# Editing a minibinder against a Flavobacterium peroxiredoxin

The target was a peroxiredoxin family protein from Flavobacterium.

Target sequence: MNQNHTYGILGQIAPRWEVSHWINKYGELDNSIKFENYVGRIKVLFFFQNWCQGCHSVGFPSLVRMVTALGDTKDISFFAIQTVFEGQSQNTVEKTAINQTKYNLKIPFGHDSGDASTHFISKTMSAYRTGGTPWFVVIDRKGIVIFNDFHINSQNAIQYLQAL

Starting minibinder: QNPEFEAQYQKLKERIKKSGDKELLRALKELYRRRPIQLFLIIDPLLEMSIEELREYFDQHYDSIFGQ

Predicted complex (target, then binder):
């Protein structure tokens, strides 16, 4: 077995977010949004890029189903983050806000295109060791990553999260 | 208890067992034991994968299954 090319941080404590740009569920700039504000909650993270076809055809529809079913549940918080690692001229911060509106997702949206120290590649991608986009992460109330993958069975996720 | 999930797991387990790949079978059992929520949320795609695709999936998640 090859042990050197693995995705994800399953079973690890979820990293704090180093996302420099957040909009709240109403589309307003709100950089007070931080991981620390959601300690003790279940967190569902969705990582996307605007140009990513699978994000639009599968990822966002899955997120919409989960948010529709669970978005008012007080113990569960949903987040979408554009984790830019390519296509910087098309995967812009403006597109982060546009996608919030496009999918009518009243949840926080973050934009992470890194900085000069990361050669403008998302810090979130590196911290969560994602395989790319779309990518889903579920973090339990103890802050442990209990799921991370390109795909999530949204029906099973709704069933599991409702039972918590 | 989720009987449908248990049935899906047993189906995948038996398919891998029939393939004769003992290492892949051990990997599936370890995923089920250590990371059952991961398996529950991804089981449908895994059922559609070939044995070769399953080997790649478990390679890509090796540290998560067998590490800390």
């Amino acid at each position: 077995m090859n042990q050197n090319h693995t995705y994800g941080i399953l079973g690890q404590i979820a990293p704090r977010w180093e996302v420099s740009h957040w909009i709240n569920k109403y589309g307003e700039l709100d950089n007070s949004i931080k991981f620390e504000n959601y300690v003790g909650r279940i967190k569902v993270l969705f990582f996307f890029q605007n140009w990513c076809q699978g994000c639009h055809s599968v990822g966002f529809p899955s997120l919409v189903r989960m948010v529709t079913a669970l978005g008012d549940t007080k113990d569960i918080s949903f987040f979408a983050i554009q984790t830019v690692f390519e296509g910087q001229s098309q995967n812009t911060v403006e597109k982060t806000a546009i996608n919030q509106t496009k999918y009518n997702l009243k949840i926080p949206f973050g934009h992470d295109s890194g900085d000069a120290s990361t050669h403008f590649i998302s810090k979130t991608m590196s911290a969560y060791r994602t395989g790319g986009t779309p990518w889903f992460v579920v973090i339990d109330r103890k802050g442990i990553v209990i799921f991370n993958d390109f795909h999530i069975n949204s029906q099973n996720a709704i069933q599991y999260l409702q039972a918590l | 208890q989720n009987p449908e999930f248990e049935a899906q797991y047993q189906k995948l387990k038996e398919r891998i067992k029939k393939s004769g790949d003992k290492e892949l079978l051990r990997a599936l059992k370890e995923l089920y034991r250590r990371r059952p929520i991961q398996l529950f949320l991804i089981i449908d795609p895994l059922l559609e994968m070939s044995i070769e695709e399953l080997r790649e999936y478990f390679d890509q998640h090796y540290d998560s299954i067998f590490g800390q």

All structures and statements about binding here come from computation, not from experiment.

## Around the target's D149 and N156

The first candidate carried Y57E, and computed binding fell far below that of the starting design, which served as the reference. The binder's Y57, on helix 4, had hydrogen-bonded to the target's D149. Glutamate instead put a negative charge beside that aspartate, and the binder's Q38 also lost its bond to D149. Repulsion was the likely cause.

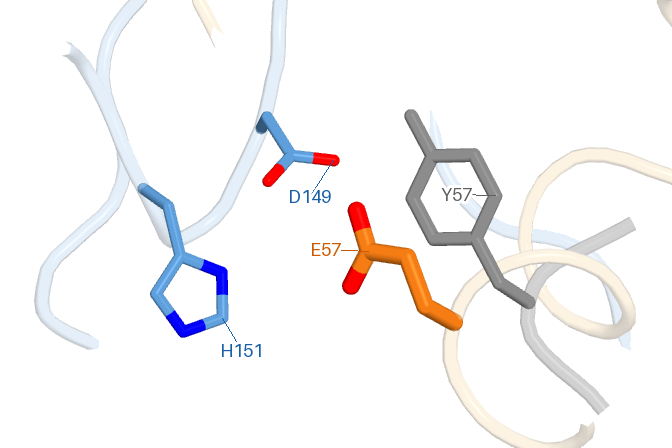
Y57E beside the target's D149 and H151, with the old side chain in gray, the new one in orange and target residues in blue. Each close-up shows one of several predicted models, with close polar atoms joined by dashes; the text follows the consensus of the predictions, so the two can differ.

With E23Q, F40M and D59E together, computed binding went down. On the binder's helix 3, M40 kept the phenylalanine's backbone hydrogen bond to the target's N156 and its packing against N156 and Y160. Binder position 23 had no stable contact with either side chain, and 59 only grazed the target. The contacts left the decline unexplained.

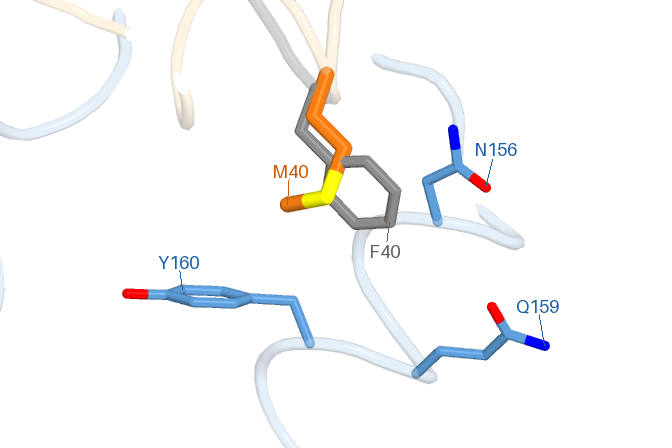
F40M with the target's N156, Q159 and Y160.

## The target's N-terminal loop and the patch around F147

Y62L lowered computed binding. The tyrosine on the binder's helix 4 had rested against the target's Q3, whereas leucine merely brushed T6. The shorter side chain probably offered too little surface to this end of the target.

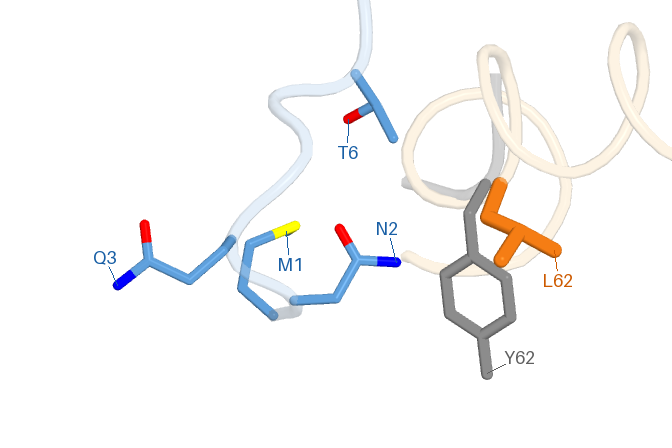
Y62L near the target's M1, N2, Q3 and T6.

Pairing I42A with D59S also sent computed binding down. The binder's I42, on helix 3, had packed against the target's D149 and H151, and alanine hardly reached the surface. Binder position 59 stayed marginal, while S64 gained a hydrogen bond to the backbone of the target's Y7. Lost packing at 42 was the more plausible cause, though it was not tested alone.

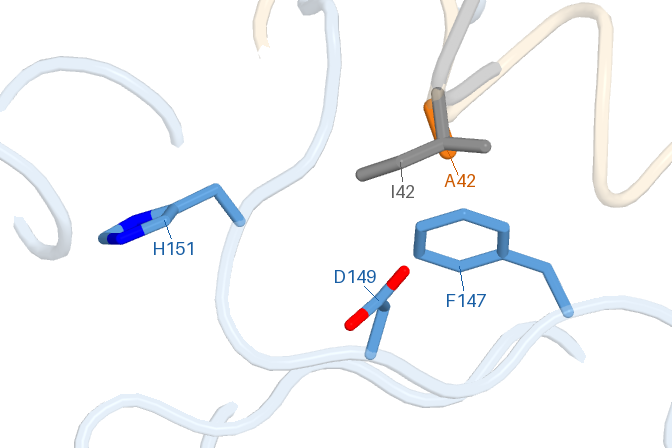
I42A with the target's F147, D149 and H151.

The next candidate combined L41A, Y62F and D63P. Computed binding dropped sharply, and the model could not place the binder reliably. The binder's L41 had nestled among the target's F147, I152, N156 and A157, a site alanine would largely leave empty. Proline could also have disturbed helix 4, where the binder's D63 had bonded to the target's T6, so no single edit could be blamed.

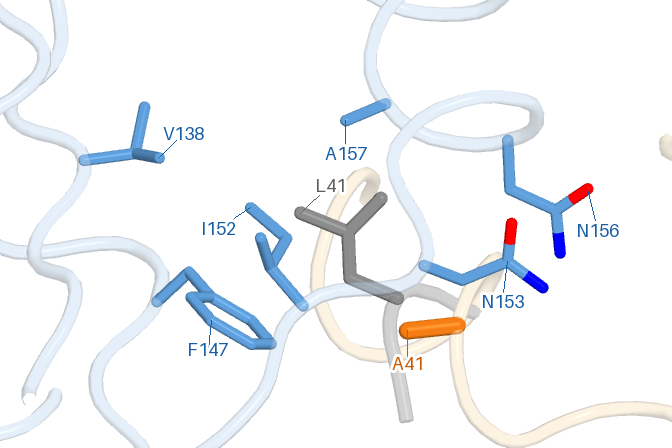
L41A among the target's V138, F147, I152, N153, N156 and A157.

F40L, Y62I and S64N brought a large fall in computed binding. The binder's L40 kept the old contacts, but I62 gave up the target's Q3 and only skimmed T6. Where serine had simply touched the target's L10, N64 bonded to the backbone of Y7, G8 and L10. Buried polar groups must shed water, which may be one reason these added bonds did not rescue the candidate.

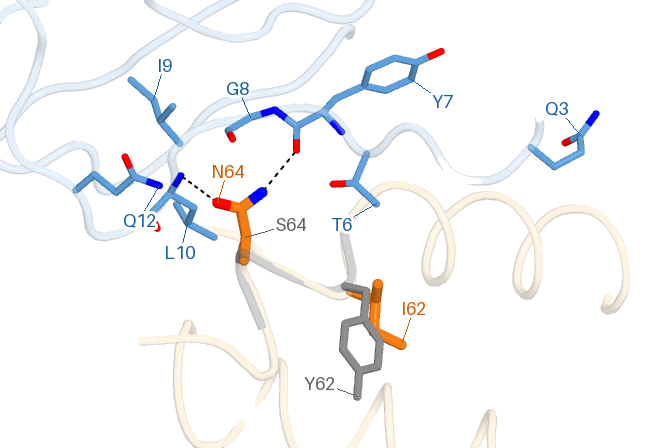
S64N and Y62I along the target's Q3, T6, Y7, G8, I9, L10 and Q12.

On its own, Q38F drove computed binding far down. The binder's Q38, on helix 3, had packed against the target's L10 and F147 while hydrogen-bonding to the N148 backbone and to D149. Phenylalanine kept the packing but could not form those bonds, and the binder's L41 lost touch with the target's I152. This strand of the target appeared to need a polar partner.

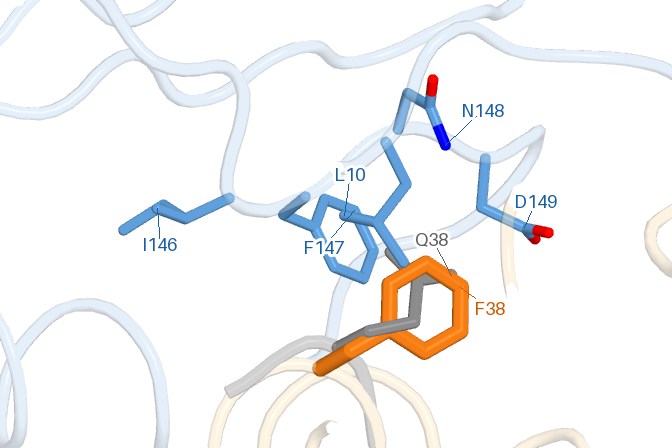
Q38F with the target's L10, I146, F147, N148 and D149.

Computed binding plunged with L41P, Y57F and S64E, and no dependable binding arrangement emerged. Proline lacks a backbone NH, so at binder position 41 it threatened helix 3 and the backbone bond to the target's N153. F57 lacked the hydroxyl for bonding to the target's D149, and E64 put a charge where serine had met the target's L10. Any of these could have contributed.

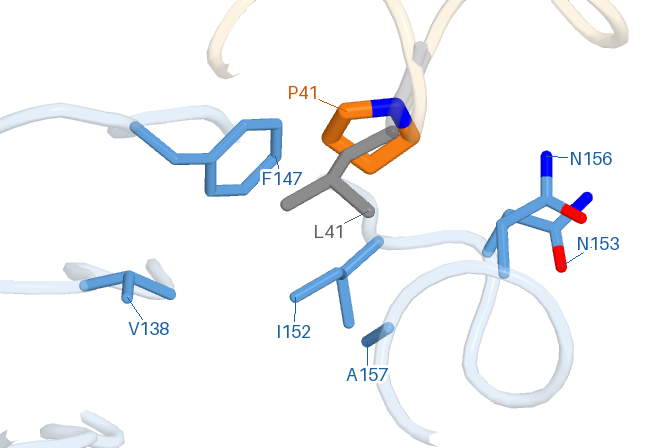
L41P laid onto the reference's pose, with the target's V138, F147, I152, N153, N156 and A157.

A candidate with Q38F, F40D and D59E likewise lost much of its computed binding and had no trustworthy placement. Q38F had already been costly alone. F40D additionally replaced the ring that lay against the target's Y160 with a small charged group, while D59E changed a peripheral binder residue.

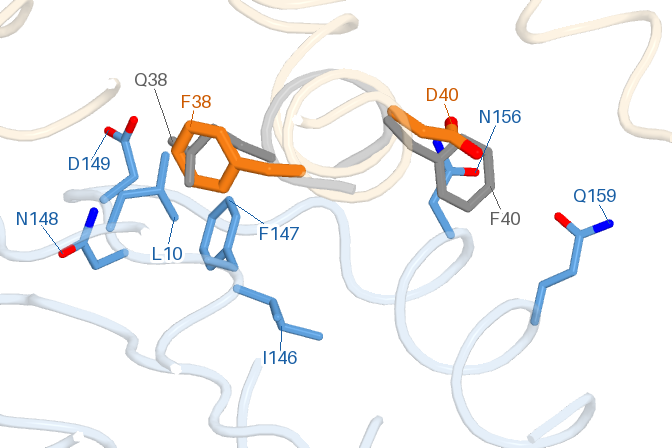
Q38F and F40D laid onto the reference's pose, with the target's L10, I146, F147, N148, D149, N156 and Q159.

## The target's L10, H151 and neighboring loop residues

With R35H, F40L and S64T, computed binding went up, and this candidate became the reference. H35, in a binder loop, packed on the target's L10 as arginine had. L40 held on to the target's N156 but not Y160, and T64 traded L10 for a glancing contact with T6.

The new contacts arose elsewhere on helix 4: the binder's H61 met the target's Y7 and F150, and Y62 met L10. A better seating of that helix may have helped, but no edit could be credited individually.

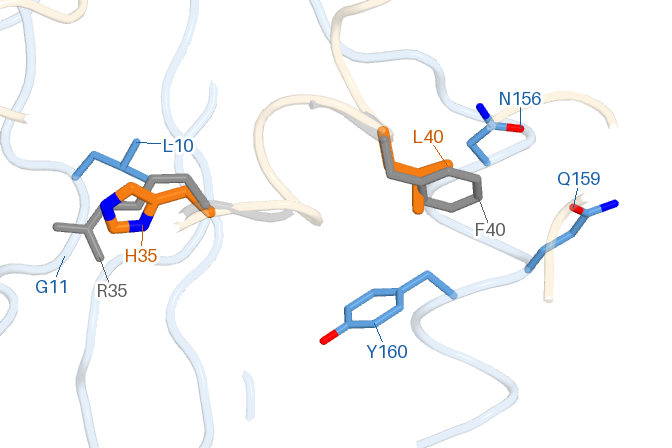
F40L and R35H with the target's L10, G11, N156, Q159 and Y160.

L41I with Y62F cut computed binding steeply. The binder's I41 still reached the target's F147, I152 and A157, but both it and L40 stopped packing on N156. F62 lost the target's L10, and the binder's Y57 no longer packed on D149. Isoleucine branches closer to the backbone than leucine and may have fitted less well, although the lost tyrosine hydroxyl could also have mattered.

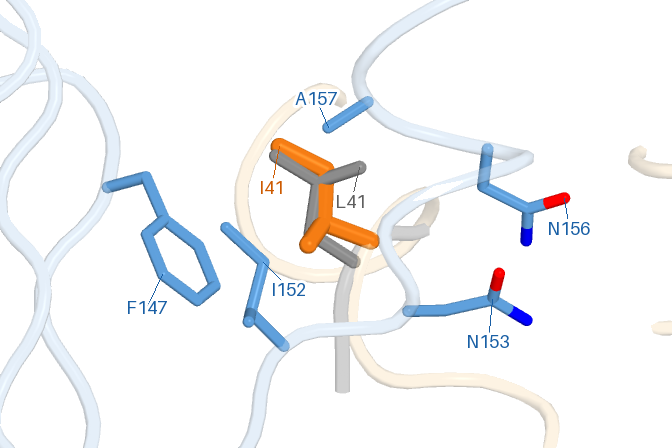
L41I among the target's F147, I152, N153, N156 and A157.

The single edit P45V raised computed binding and was carried into the reference. Both side chains packed on the target's H151, but the binder's D44 now hydrogen-bonded to H151 and packed on N153, while I37 reached the target's I146. Removing proline may have let helix 3 settle more closely. The gain came even though the binder's H61 and Y62 lost their recent contacts.

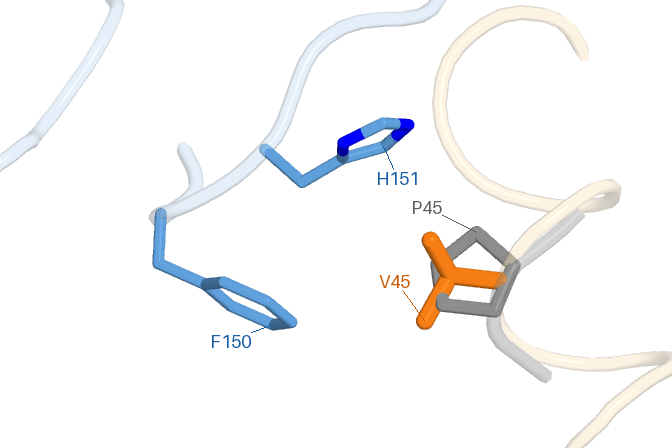
P45V beside the target's F150 and H151.

A27M and D63E together moved computed binding up, and both joined the reference. Position 27, on the binder's helix 2, made no lasting contact before or after. D63 had hydrogen-bonded to the target's T6 and formed a salt bridge with R129, and E63 kept neither. However, the binder's H61 regained the target's Y7, Y62 regained L10, and T64 moved from L10 to T6. Any benefit was probably indirect, through how helix 4 lay.

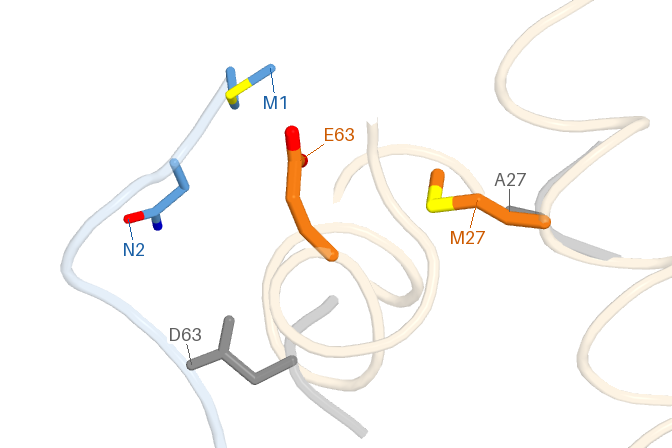
D63E and A27M near the target's M1 and N2, with the old binder laid onto the new pose.

When L31F was paired with the reversal E63D, computed binding declined. The binder's L31 had brushed the target's L10, and phenylalanine made no persistent contact. D63 recovered its bond to the target's T6, but the binder's Y62 and T64 lost their packing, and Q38 lost a backbone bond it had acquired with the target's I146. This fitted an indirect role for position 63, though L31F clouded the comparison.

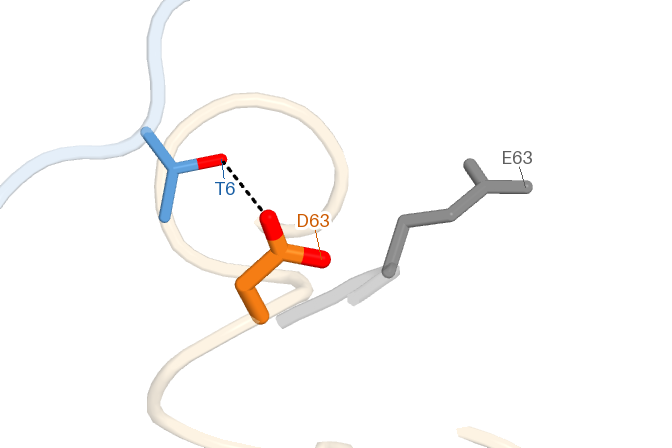
E63D beside the target's T6, with the old binder laid onto the new pose.

## Along the binder's helix 3 and the target's D149

Computed binding went down heavily with I37A, Q38N and L40T. The binder's A37 still touched the target's I146 and Y160, though with a much smaller side chain. N38, shorter than glutamine, retained its other contacts but missed the bond to the target's D149. T40 kept only its backbone bond, losing the leucine's packing on the target's N156 and Y160. These losses plausibly added up.

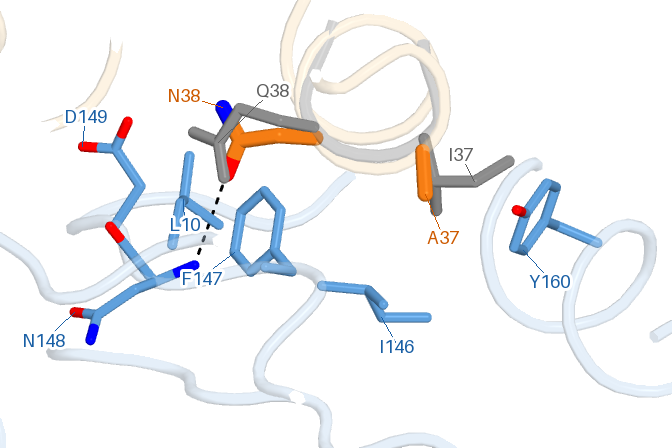
Q38N and I37A with the target's L10, I146, F147, N148, D149 and Y160.

L41Q alone produced a large drop in computed binding. Glutamine added a hydrogen bond to the backbone of the target's A157 but lost I152, and the binder's I37, Q38 and L40 each lost contact with either I146 or Y160 of the target. A polar amide seemed a poor substitute for leucine in this largely hydrophobic site.

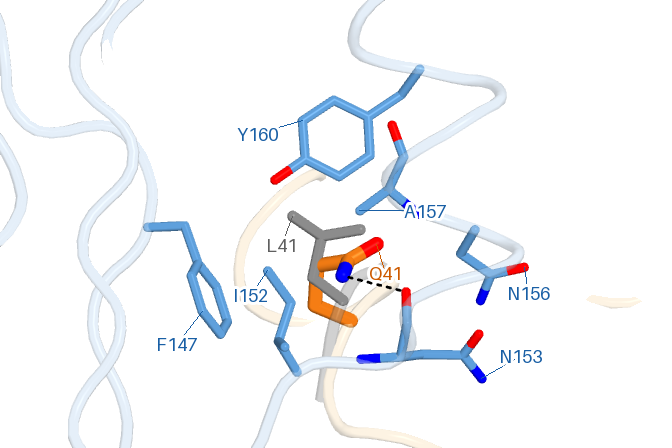
L41Q among the target's F147, I152, N153, N156, A157 and Y160.

V45Q left computed binding essentially level, so the reference kept valine. Glutamine packed on the target's H151 just as valine had. That tolerance suggested the earlier gain at this binder position owed more to removing proline than to valine itself.

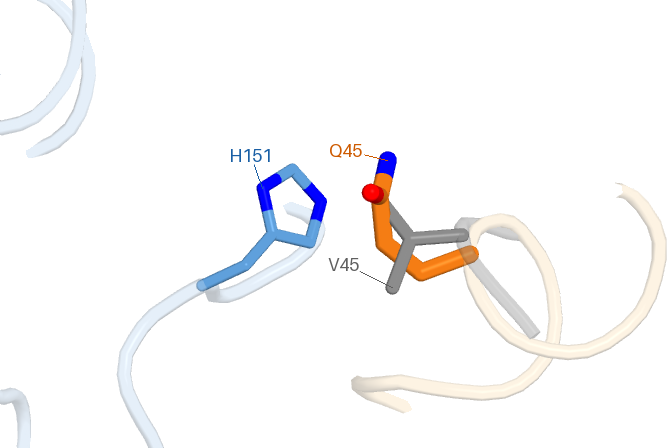
V45Q beside the target's H151.

Combining L40I with H61K reduced computed binding. The binder's I40 preserved the leucine's contacts. K61 left the target's Y7 to form a salt bridge with D149 and a hydrogen bond to the N148 backbone, while the binder's Y62 and T64 lost L10 and T6. The charge pair may not have repaid the lost packing along the target's N-terminal loop.

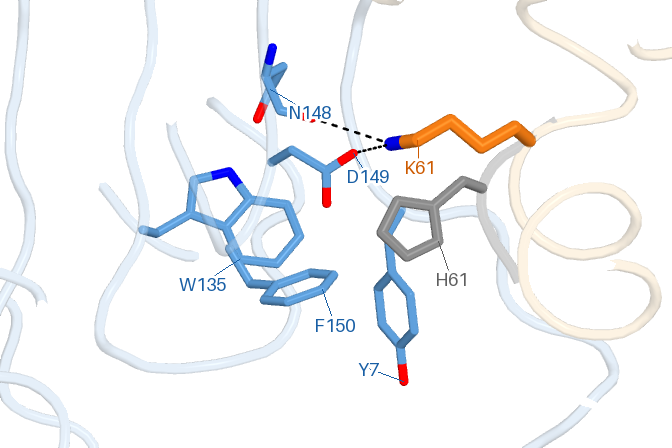
H61K with the target's Y7, W135, N148, D149 and F150.

With L40S, I42K and D44G, computed binding fell a long way. The binder's K42 added a salt bridge to the target's D149 and a bond to the H151 backbone. However, S40 stopped packing on the target's N156, and G44 lost the aspartate's bonds to H151 and N153. The binder shifted, and its H61 and Y62 left the target's Y7 and L10. Glycine may also have loosened helix 3, but the edits were not separated.

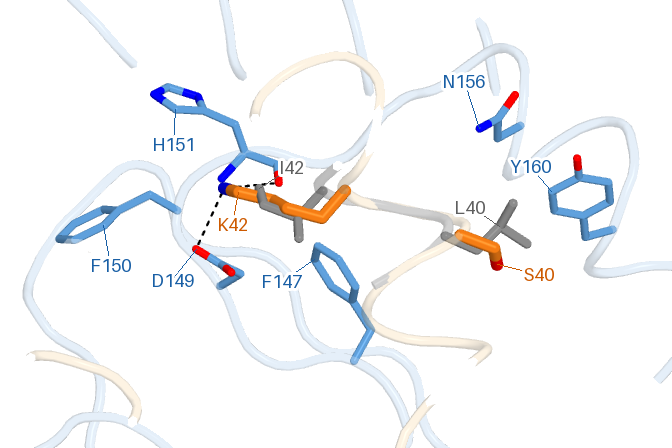
I42K and L40S with the target's F147, D149, F150, H151, N156 and Y160.

## The whole interface

The best design was the reference established by A27M and D63E, which also carried R35H, F40L, P45V and S64T. Its computed binding was far above the start's, and its interface was predicted with confidence.

Final sequence: QNPEFEAQYQKLKERIKKSGDKELLRMLKELYRRHPIQLLLIIDVLLEMSIEELREYFDQHYETIFGQ

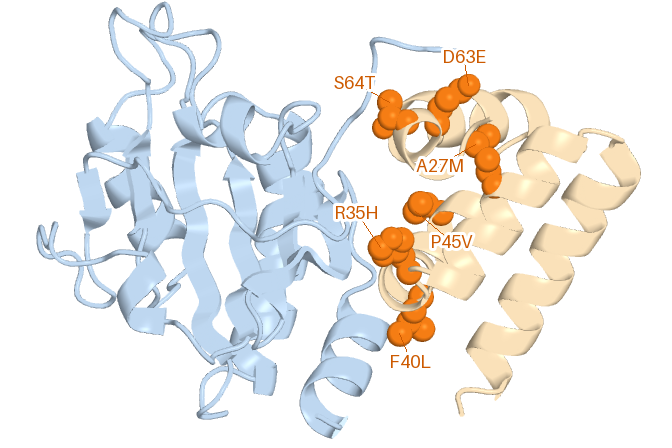
The final complex, with the target in pale blue, the binder in pale orange and side chains that differ from the start as orange spheres.

The predictions favored an interface centered on the binder's helix 3. They called for leucine at 41 against the target's F147, I152 and A157, and glutamine at 38 to bond with N148 and D149. Sizable nonpolar side chains at binder positions 37, 40 and 42, and a hydrogen-bonding aspartate at 44, were also favored, though the evidence came from combined edits. At 45, valine or glutamine served better than proline.

On helix 4, the predictions favored tyrosine at 57 facing the target's D149, with the binder's H61, Y62 and T64 lying against Y7, L10 and T6, respectively. They argued against an acid at 57, a shorter or purely hydrophobic residue at 38, and a small, polar or reshaped one at 41. Candidates that gained hydrogen bonds or salt bridges while giving up established packing generally lost computed binding.